# A nanobody interface on a helix-turn-helix protein

The target was a helix-turn-helix domain-containing protein from Alphaproteobacteria, possibly a single domain of it: MQSANDNIIEGDLLVGAKAIARFLGITQRQAYRLTTDRIIPSMKLGGTVAARRSSLVRWMSEAEAQAARAA

The starting binder was a nanobody (VHH): EVQLLESGGGLVQPGGSLRLSCAASGFTISDIYISWVRQAPGKGPEWVSGIAGPGGNTYYADSVKGRFTISRDNSKNTLYLQMNSLRAEDTAVYYCARLNGRDPYSGSLYRGQGTLVTVSS

Backbone model:
Amino acid sequence: MQSANDNIIEGDLLVGAKAIARFLGITQRQAYRLTTDRIIPSMKLGGTVAARRSSLVRWMSEAEAQAARAA
Amino acid sequence: EVQLLESGGGLVQPGGSLRLSCAASGFTISDIYISWVRQAPGKGPEWVSGIAGPGGNTYYADSVKGRFTISRDNSKNTLYLQMNSLRAEDTAVYYCARLNGRDPYSGSLYRGQGTLVTVSS
């Protein structure tokens, strides 16, 4: 299948709470809570949580802007 | 403890260039997403650019694409922002930022004290 590269496996996908935690700079427990409470954009791959780095970047950018407007 | 120290700001004429630095301690910048955020007088914070952890992917706001370049030197644990073709609307205090581990659930960020960039003729 030549469309394998449309699969964002080339470093955009963080698989598992450990990878998400490392990317965000938080504990694995905090990353699990962010995913289970649906606070961050995430998905399930079987029994494992996953998130795209680009989606997390966007989430952080929007959260900062929203906090500033509310203040 | 986590510390971020920005430097390199100053007064520059329109069309000029500056390079900002952010010295990080208490964590390894190559492990996490880290970004530049700016705040102009009387306005809210605006995300400028970010660089991902181990993959090194870079991200830019539309307002700075083609003019700013984010980079890092992992051996010095330092983040950089090369700013070219500066405009008056780039005037702001620039901060480097990462997700705040004490309260990540609201998306709050750790930021340094900032470095002022003034673009004026």

The site ran from target R22, F23 and L24, through a loop at G25 and I26, to the helical residues Q30, R33 and L34 and on to I39. It also included a later target helix carrying V57, W59, M60 and E64. Numbering is sequential along each chain and follows no antibody scheme.

All structures and binding changes here were computed, not measured. Each trial mutated the reference, meaning the best design up to that point, and was compared with it.

## CDR3 and the target's hydrophobic side chains

Trial 1 was G55V+R98F+L99K. Binder G55, in CDR2, had no steady contact, R98 lay against target G25 and hydrogen-bonded to its backbone, and L99 nestled among target L24, W59 and M60. The variant was predicted to bind far worse, and it could not be placed reliably on the target. Putting a charge into a hydrophobic patch and removing a hydrogen bond were both plausible causes, but this trial could not apportion the loss among the mutations.

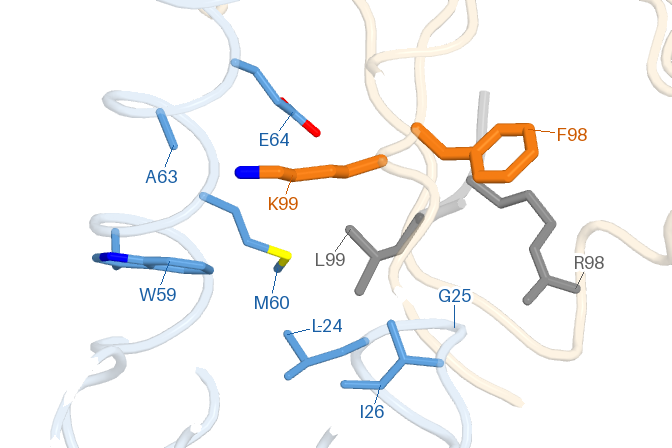
L99K and R98F near target L24, G25, W59 and M60, with old side chains in gray, new ones in orange and target residues in blue. Here and below, any dashes link polar atoms that lie close in one sampled model; the text follows the consensus of the predictions, so the two can differ.

Trial 2 made G107L, at a CDR3 glycine that only grazed target W59 and A63. Predicted binding was weaker, with no dependable bound arrangement. There may have been little room for a side chain, or the loop may have needed a backbone shape that glycine adopts most easily.

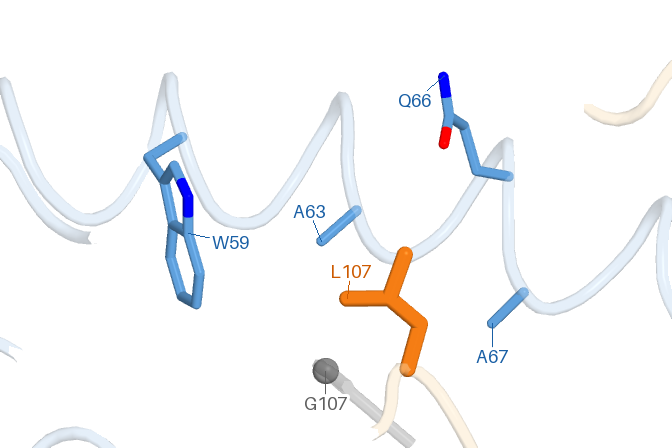
G107L beside target W59, A63, Q66 and A67.

Trial 3 tested Y105A. This binder tyrosine lay across target Q30, R33, L34 and I39. The mutation was predicted to be damaging, and the new contacts were uncertain. Alanine probably could not reach the surface that the aromatic ring had covered.

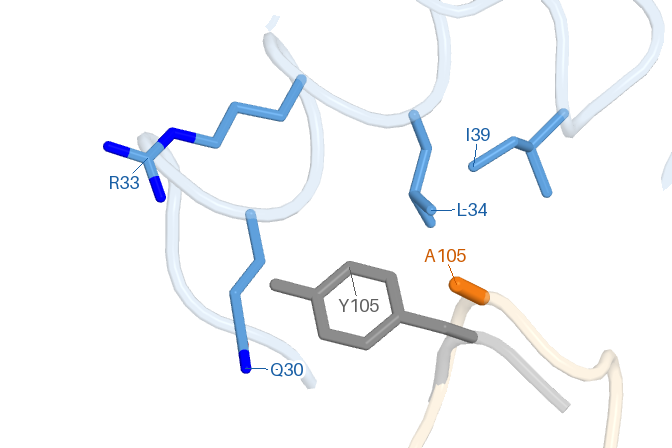
Y105A beside target Q30, R33, L34 and I39.

Trial 4, G107W, returned to the glycine next to target W59 and A63. Predicted binding was far weaker, and no well-defined complex emerged. Tryptophan cost more than the smaller leucine had, which was consistent with crowding at this position.

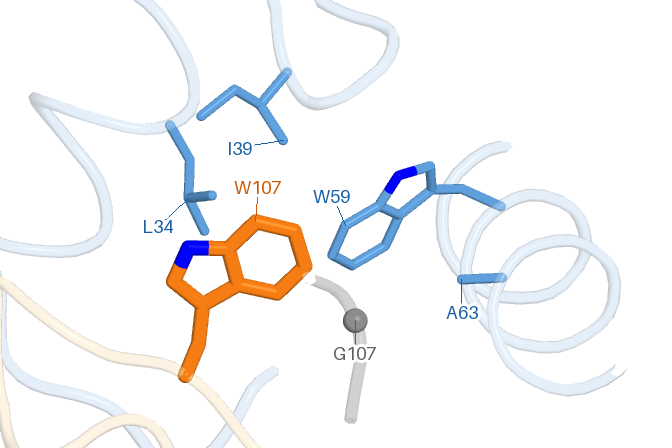
G107W, laid onto the reference's pose, with target L34, I39, W59 and A63.

## CDR1 and CDR3 along target R22 to I39

Trial 5 combined D31W+I32V+P104Y. In CDR1, D31 formed a salt bridge with target R22, and I32 rested on target F23 and G25. In CDR3, P104 sat against target I26 and Q30. This variant was predicted to bind far worse, and its position on the target was unresolved. Losing the charge pair, trimming the isoleucine or replacing a compact, rigid proline could each have contributed.

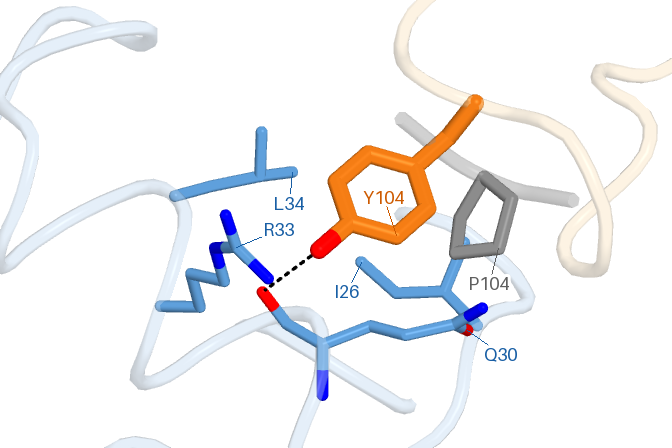
P104Y beside target I26, Q30, R33 and L34.

Trial 6 made R98I, replacing the arginine that touched target G25 and hydrogen-bonded to its backbone. The mutation was predicted to be damaging and yielded no trustworthy structure of the complex. An isoleucine side chain, like the phenylalanine in trial 1, cannot donate a hydrogen bond, so the target backbone probably lost a useful partner.

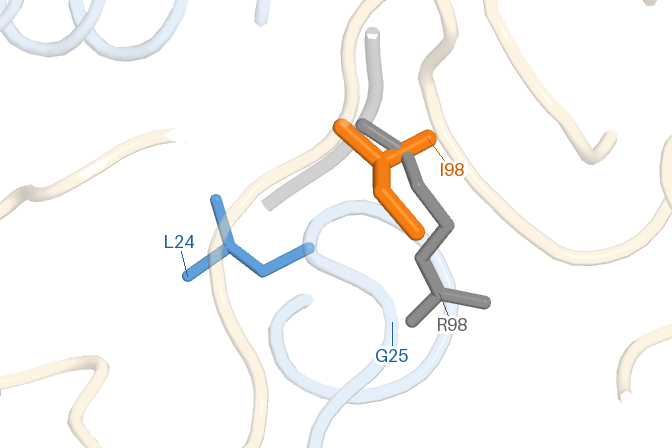
R98I beside target L24 and G25.

Trial 7 was Y105S, a second substitution of the tyrosine that covered target Q30, R33, L34 and I39. Predicted binding was weaker, and contacts could not be assigned. Serine has a hydroxyl group yet fared much as alanine had, suggesting that the reach and broad face of the tyrosine were what mattered.

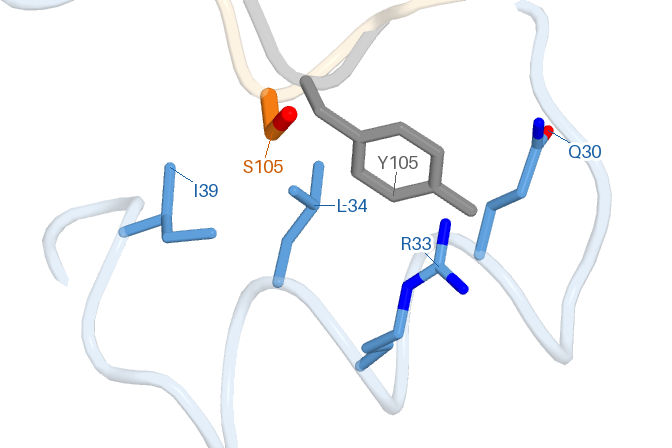
Y105S beside target Q30, R33, L34 and I39.

Trial 8 introduced I32W where the binder's isoleucine met target F23 and G25. The variant was predicted to bind far worse, leaving the bound geometry in doubt. The large indole may have been unable to fit so close to the target backbone, and could have disturbed the backbone hydrogen bond between neighbouring binder Y33 and target F23.

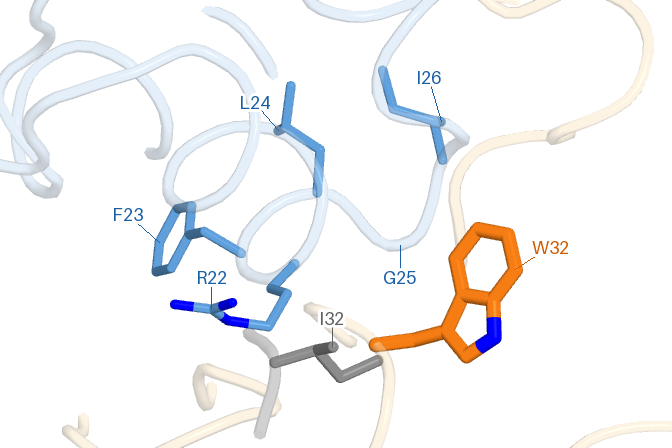
I32W beside target R22, F23, L24, G25 and I26.

Trial 9, D31R, reversed the charge of the aspartate paired with target R22. Predicted binding was weaker. No reliable complex was available to inspect, but the likely reason was that an attraction had become a repulsion between arginines. The starting design remained the reference.

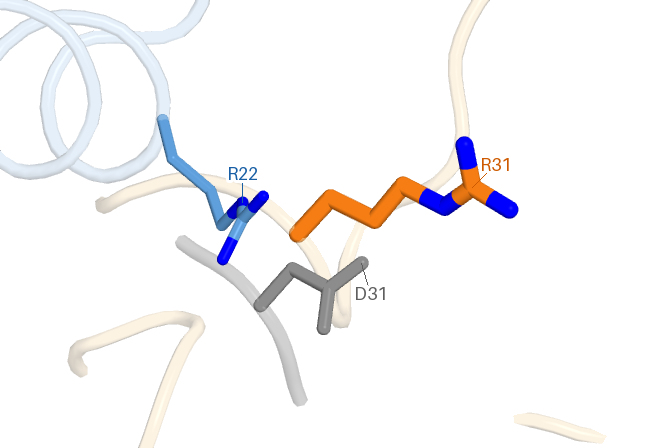
D31R beside target R22.

## CDR2 and CDR1 near target F23 and R53

Trial 10 made N57T in CDR2, where the asparagine only brushed target R53. The mutation was predicted to be tolerated, with binding about unchanged, and it was not kept. Binder T57 had no persistent contact, while binder A52 came to rest against target F23. Position 57 appeared to contribute little in this background.

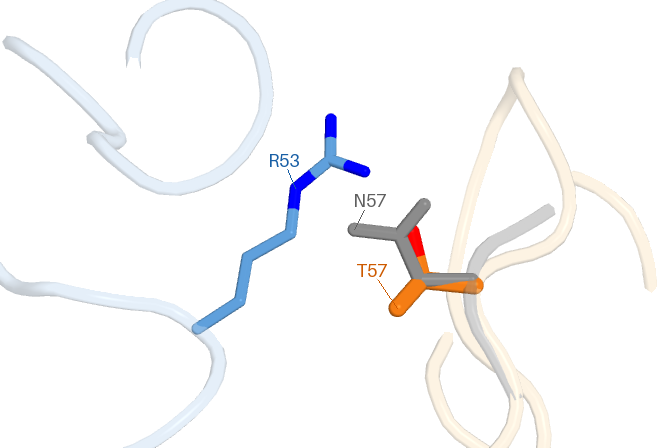
N57T beside target R53.

Trial 11 tested A52G, at a CDR2 alanine in marginal contact with target F23 and R53. Predicted binding was far stronger, and this variant became the reference. Binder G52 only skimmed target F23, so its contacts did not explain the gain. Removing the methyl group may have relieved crowding or let CDR2 settle into a more suitable shape.

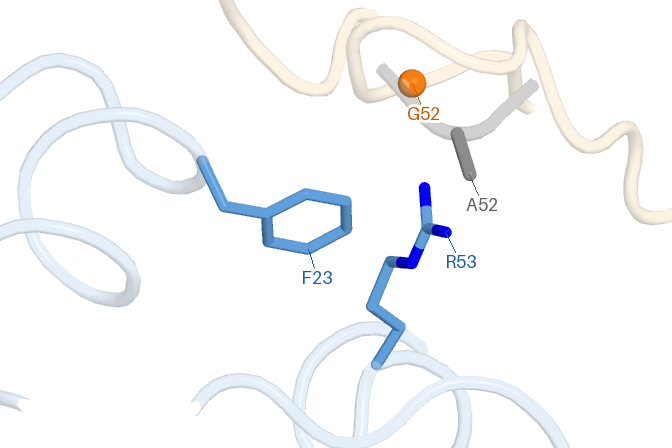
A52G beside target F23 and R53.

Trial 12 added Y33A to the A52G reference. Binder Y33 made a backbone-to-backbone hydrogen bond with target F23 and pressed against target F23, V57 and M60. The mutation was predicted to be severely damaging, and the binder had no clear placement. Alanine retains the backbone groups needed for that bond, so the likelier loss was the ring, which had spanned hydrophobic residues from separate target helices.

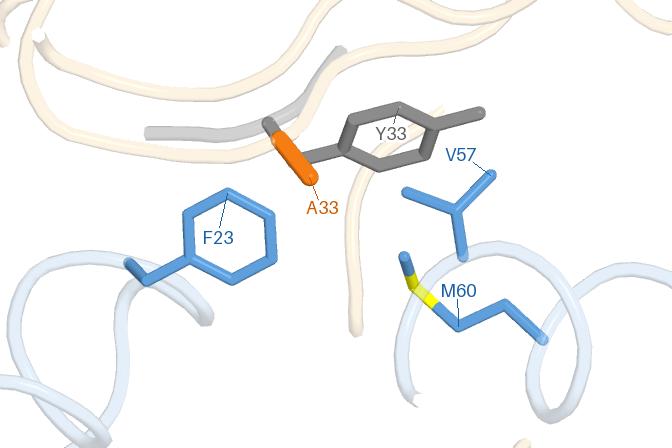
Y33A beside target F23, V57 and M60.

## CDR3 near target I26, Q30 and E64

Trial 13 was G101V, at a CDR3 glycine whose backbone hydrogen-bonded to target Q30. The variant was predicted to bind worse. Binder V101 kept that bond and gained contact with target I26, but binder framework residue V37 lost its contact with target E64. The branched side chain may have shifted the binder enough to outweigh the local packing.

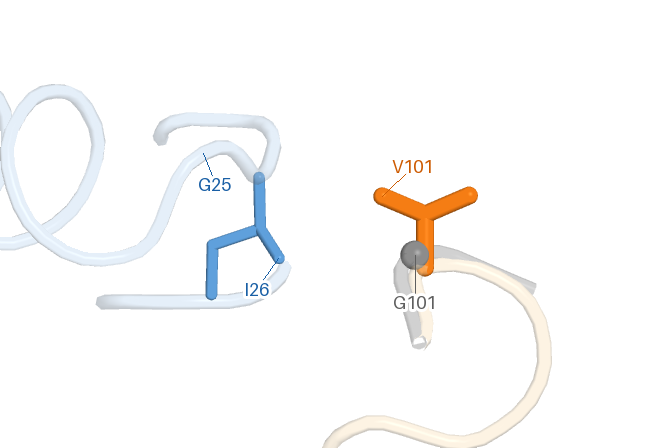
G101V beside target G25 and I26.

Trial 14 made G101L at the same glycine, with its backbone bond to target Q30. Predicted binding was again weaker. Binder L101 reached target I26, but the hydrogen bond disappeared, as did a contact between binder L99 and target I26. The new leucine seemed to displace existing interactions in making its own.

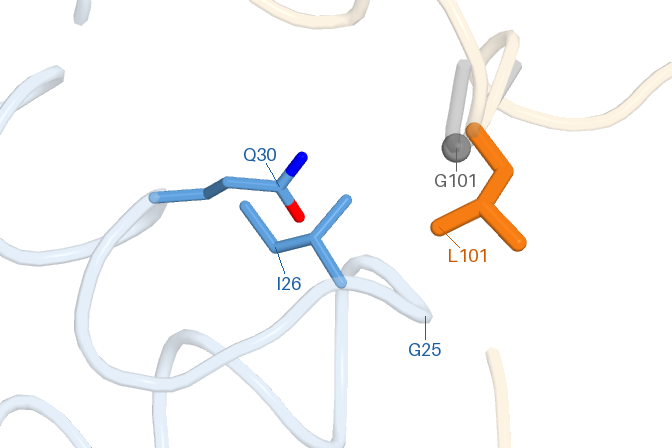
G101L beside target G25, I26 and Q30.

Trial 15 combined N57T+G101P+L109V. In the A52G reference, binder N57 hydrogen-bonded to target D12, G101 made its backbone bond to target Q30, and L109 leaned on target M60 and E64. The combination was predicted to be advantageous, and all three mutations passed into the new reference.

Binder T57 made only light contact with target R53, P101 preserved the bond to target Q30, and V109 lay against target A63, E64 and A67. Elsewhere, binder S35 gained a hydrogen bond to target E64, binder A97 met the same glutamate, and binder P45 reached target A65. The smaller valine may have let that helix sit closer, and proline may have stiffened CDR3. No single mutation could be credited, since only N57T had been tried alone, with a neutral result on an earlier reference.

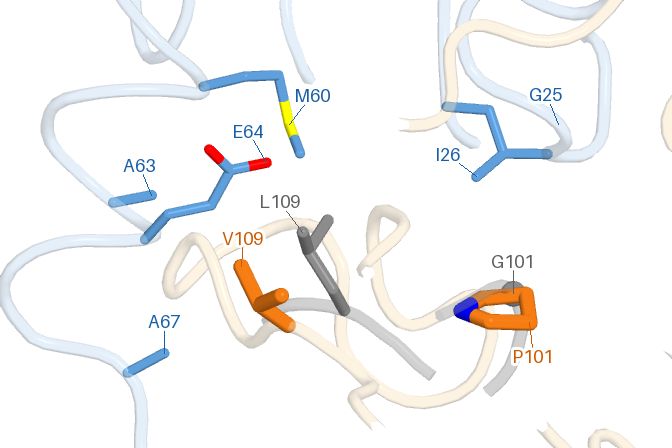
L109V and G101P with target G25, I26, M60, A63, E64 and A67.

Trial 16 made P101D, replacing the proline whose backbone was bonded to target Q30. The variant was predicted to bind better and became the reference. Binder D101 kept the hydrogen bond and added contact with target I26. Valine had done the same in an earlier background, so these contacts alone did not explain the improvement. Aspartate may have suited a partly exposed position near the target's arginines better than valine or leucine did, although it formed no modelled salt bridge.

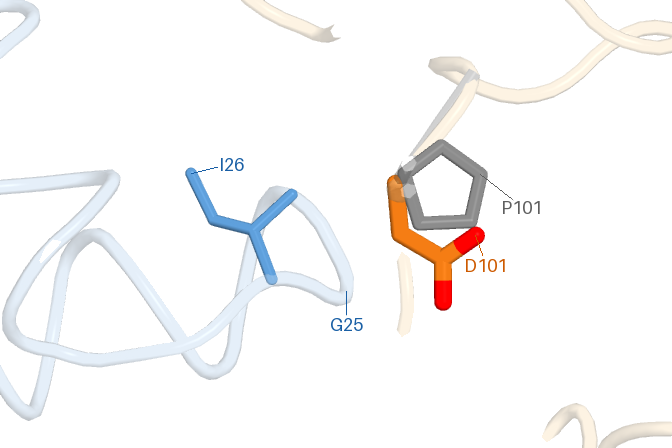
P101D beside target G25 and I26.

## The whole interface

The best design carried A52G+N57T+G101D+L109V relative to the start. It was predicted to bind far better than the starting nanobody, and its interface was modelled with confidence.

Its sequence was: EVQLLESGGGLVQPGGSLRLSCAASGFTISDIYISWVRQAPGKGPEWVSGIGGPGGTTYYADSVKGRFTISRDNSKNTLYLQMNSLRAEDTAVYYCARLNDRDPYSGSVYRGQGTLVTVSS

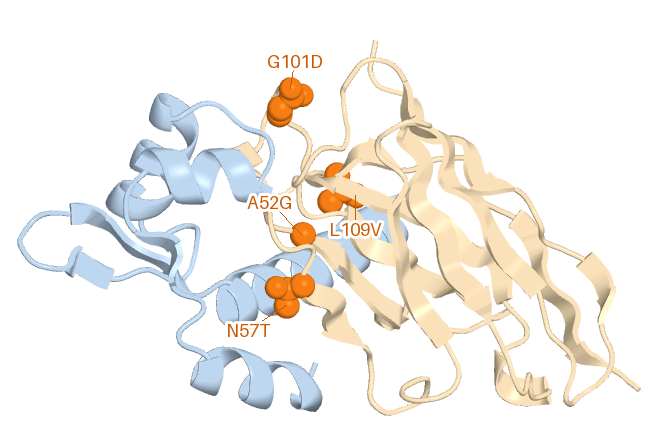
The final complex, with the target in pale blue, the binder in pale orange and the side chains that differ from the start as orange spheres.

The predictions favored a binder with tyrosine rings on both sides of the site: Y33 against target F23, V57 and M60, and Y105 against target Q30, R33, L34 and I39. They also favored a hydrogen-bond donor at binder position 98 for the backbone of target G25, and isoleucine over tryptophan at 32. Aspartate was preferred to arginine at 31, although in the final model it touched target R22 without the salt bridge. Binder L99 and P104 supplied nonpolar packing, but were changed only alongside other mutations.

For the loops, the predictions favored glycine at binder positions 52 and 107, and aspartate at 101 with its backbone bond to target Q30 intact. Binder T57 and V109 were supported only as part of a combination. In the final model T57 hydrogen-bonded to target R53, while V109 was no longer among the steady contacts. Binder S35, V37 and A97 surrounded target E64, and binder P45, W47 and Y59 lined the same helix, though none of these was varied.

The changes to avoid, according to the predictions, were shrinking binder Y33 or Y105, adding bulk at 32 or 107, placing a positive charge at 31, and putting a branched hydrophobic side chain at 98 or 101.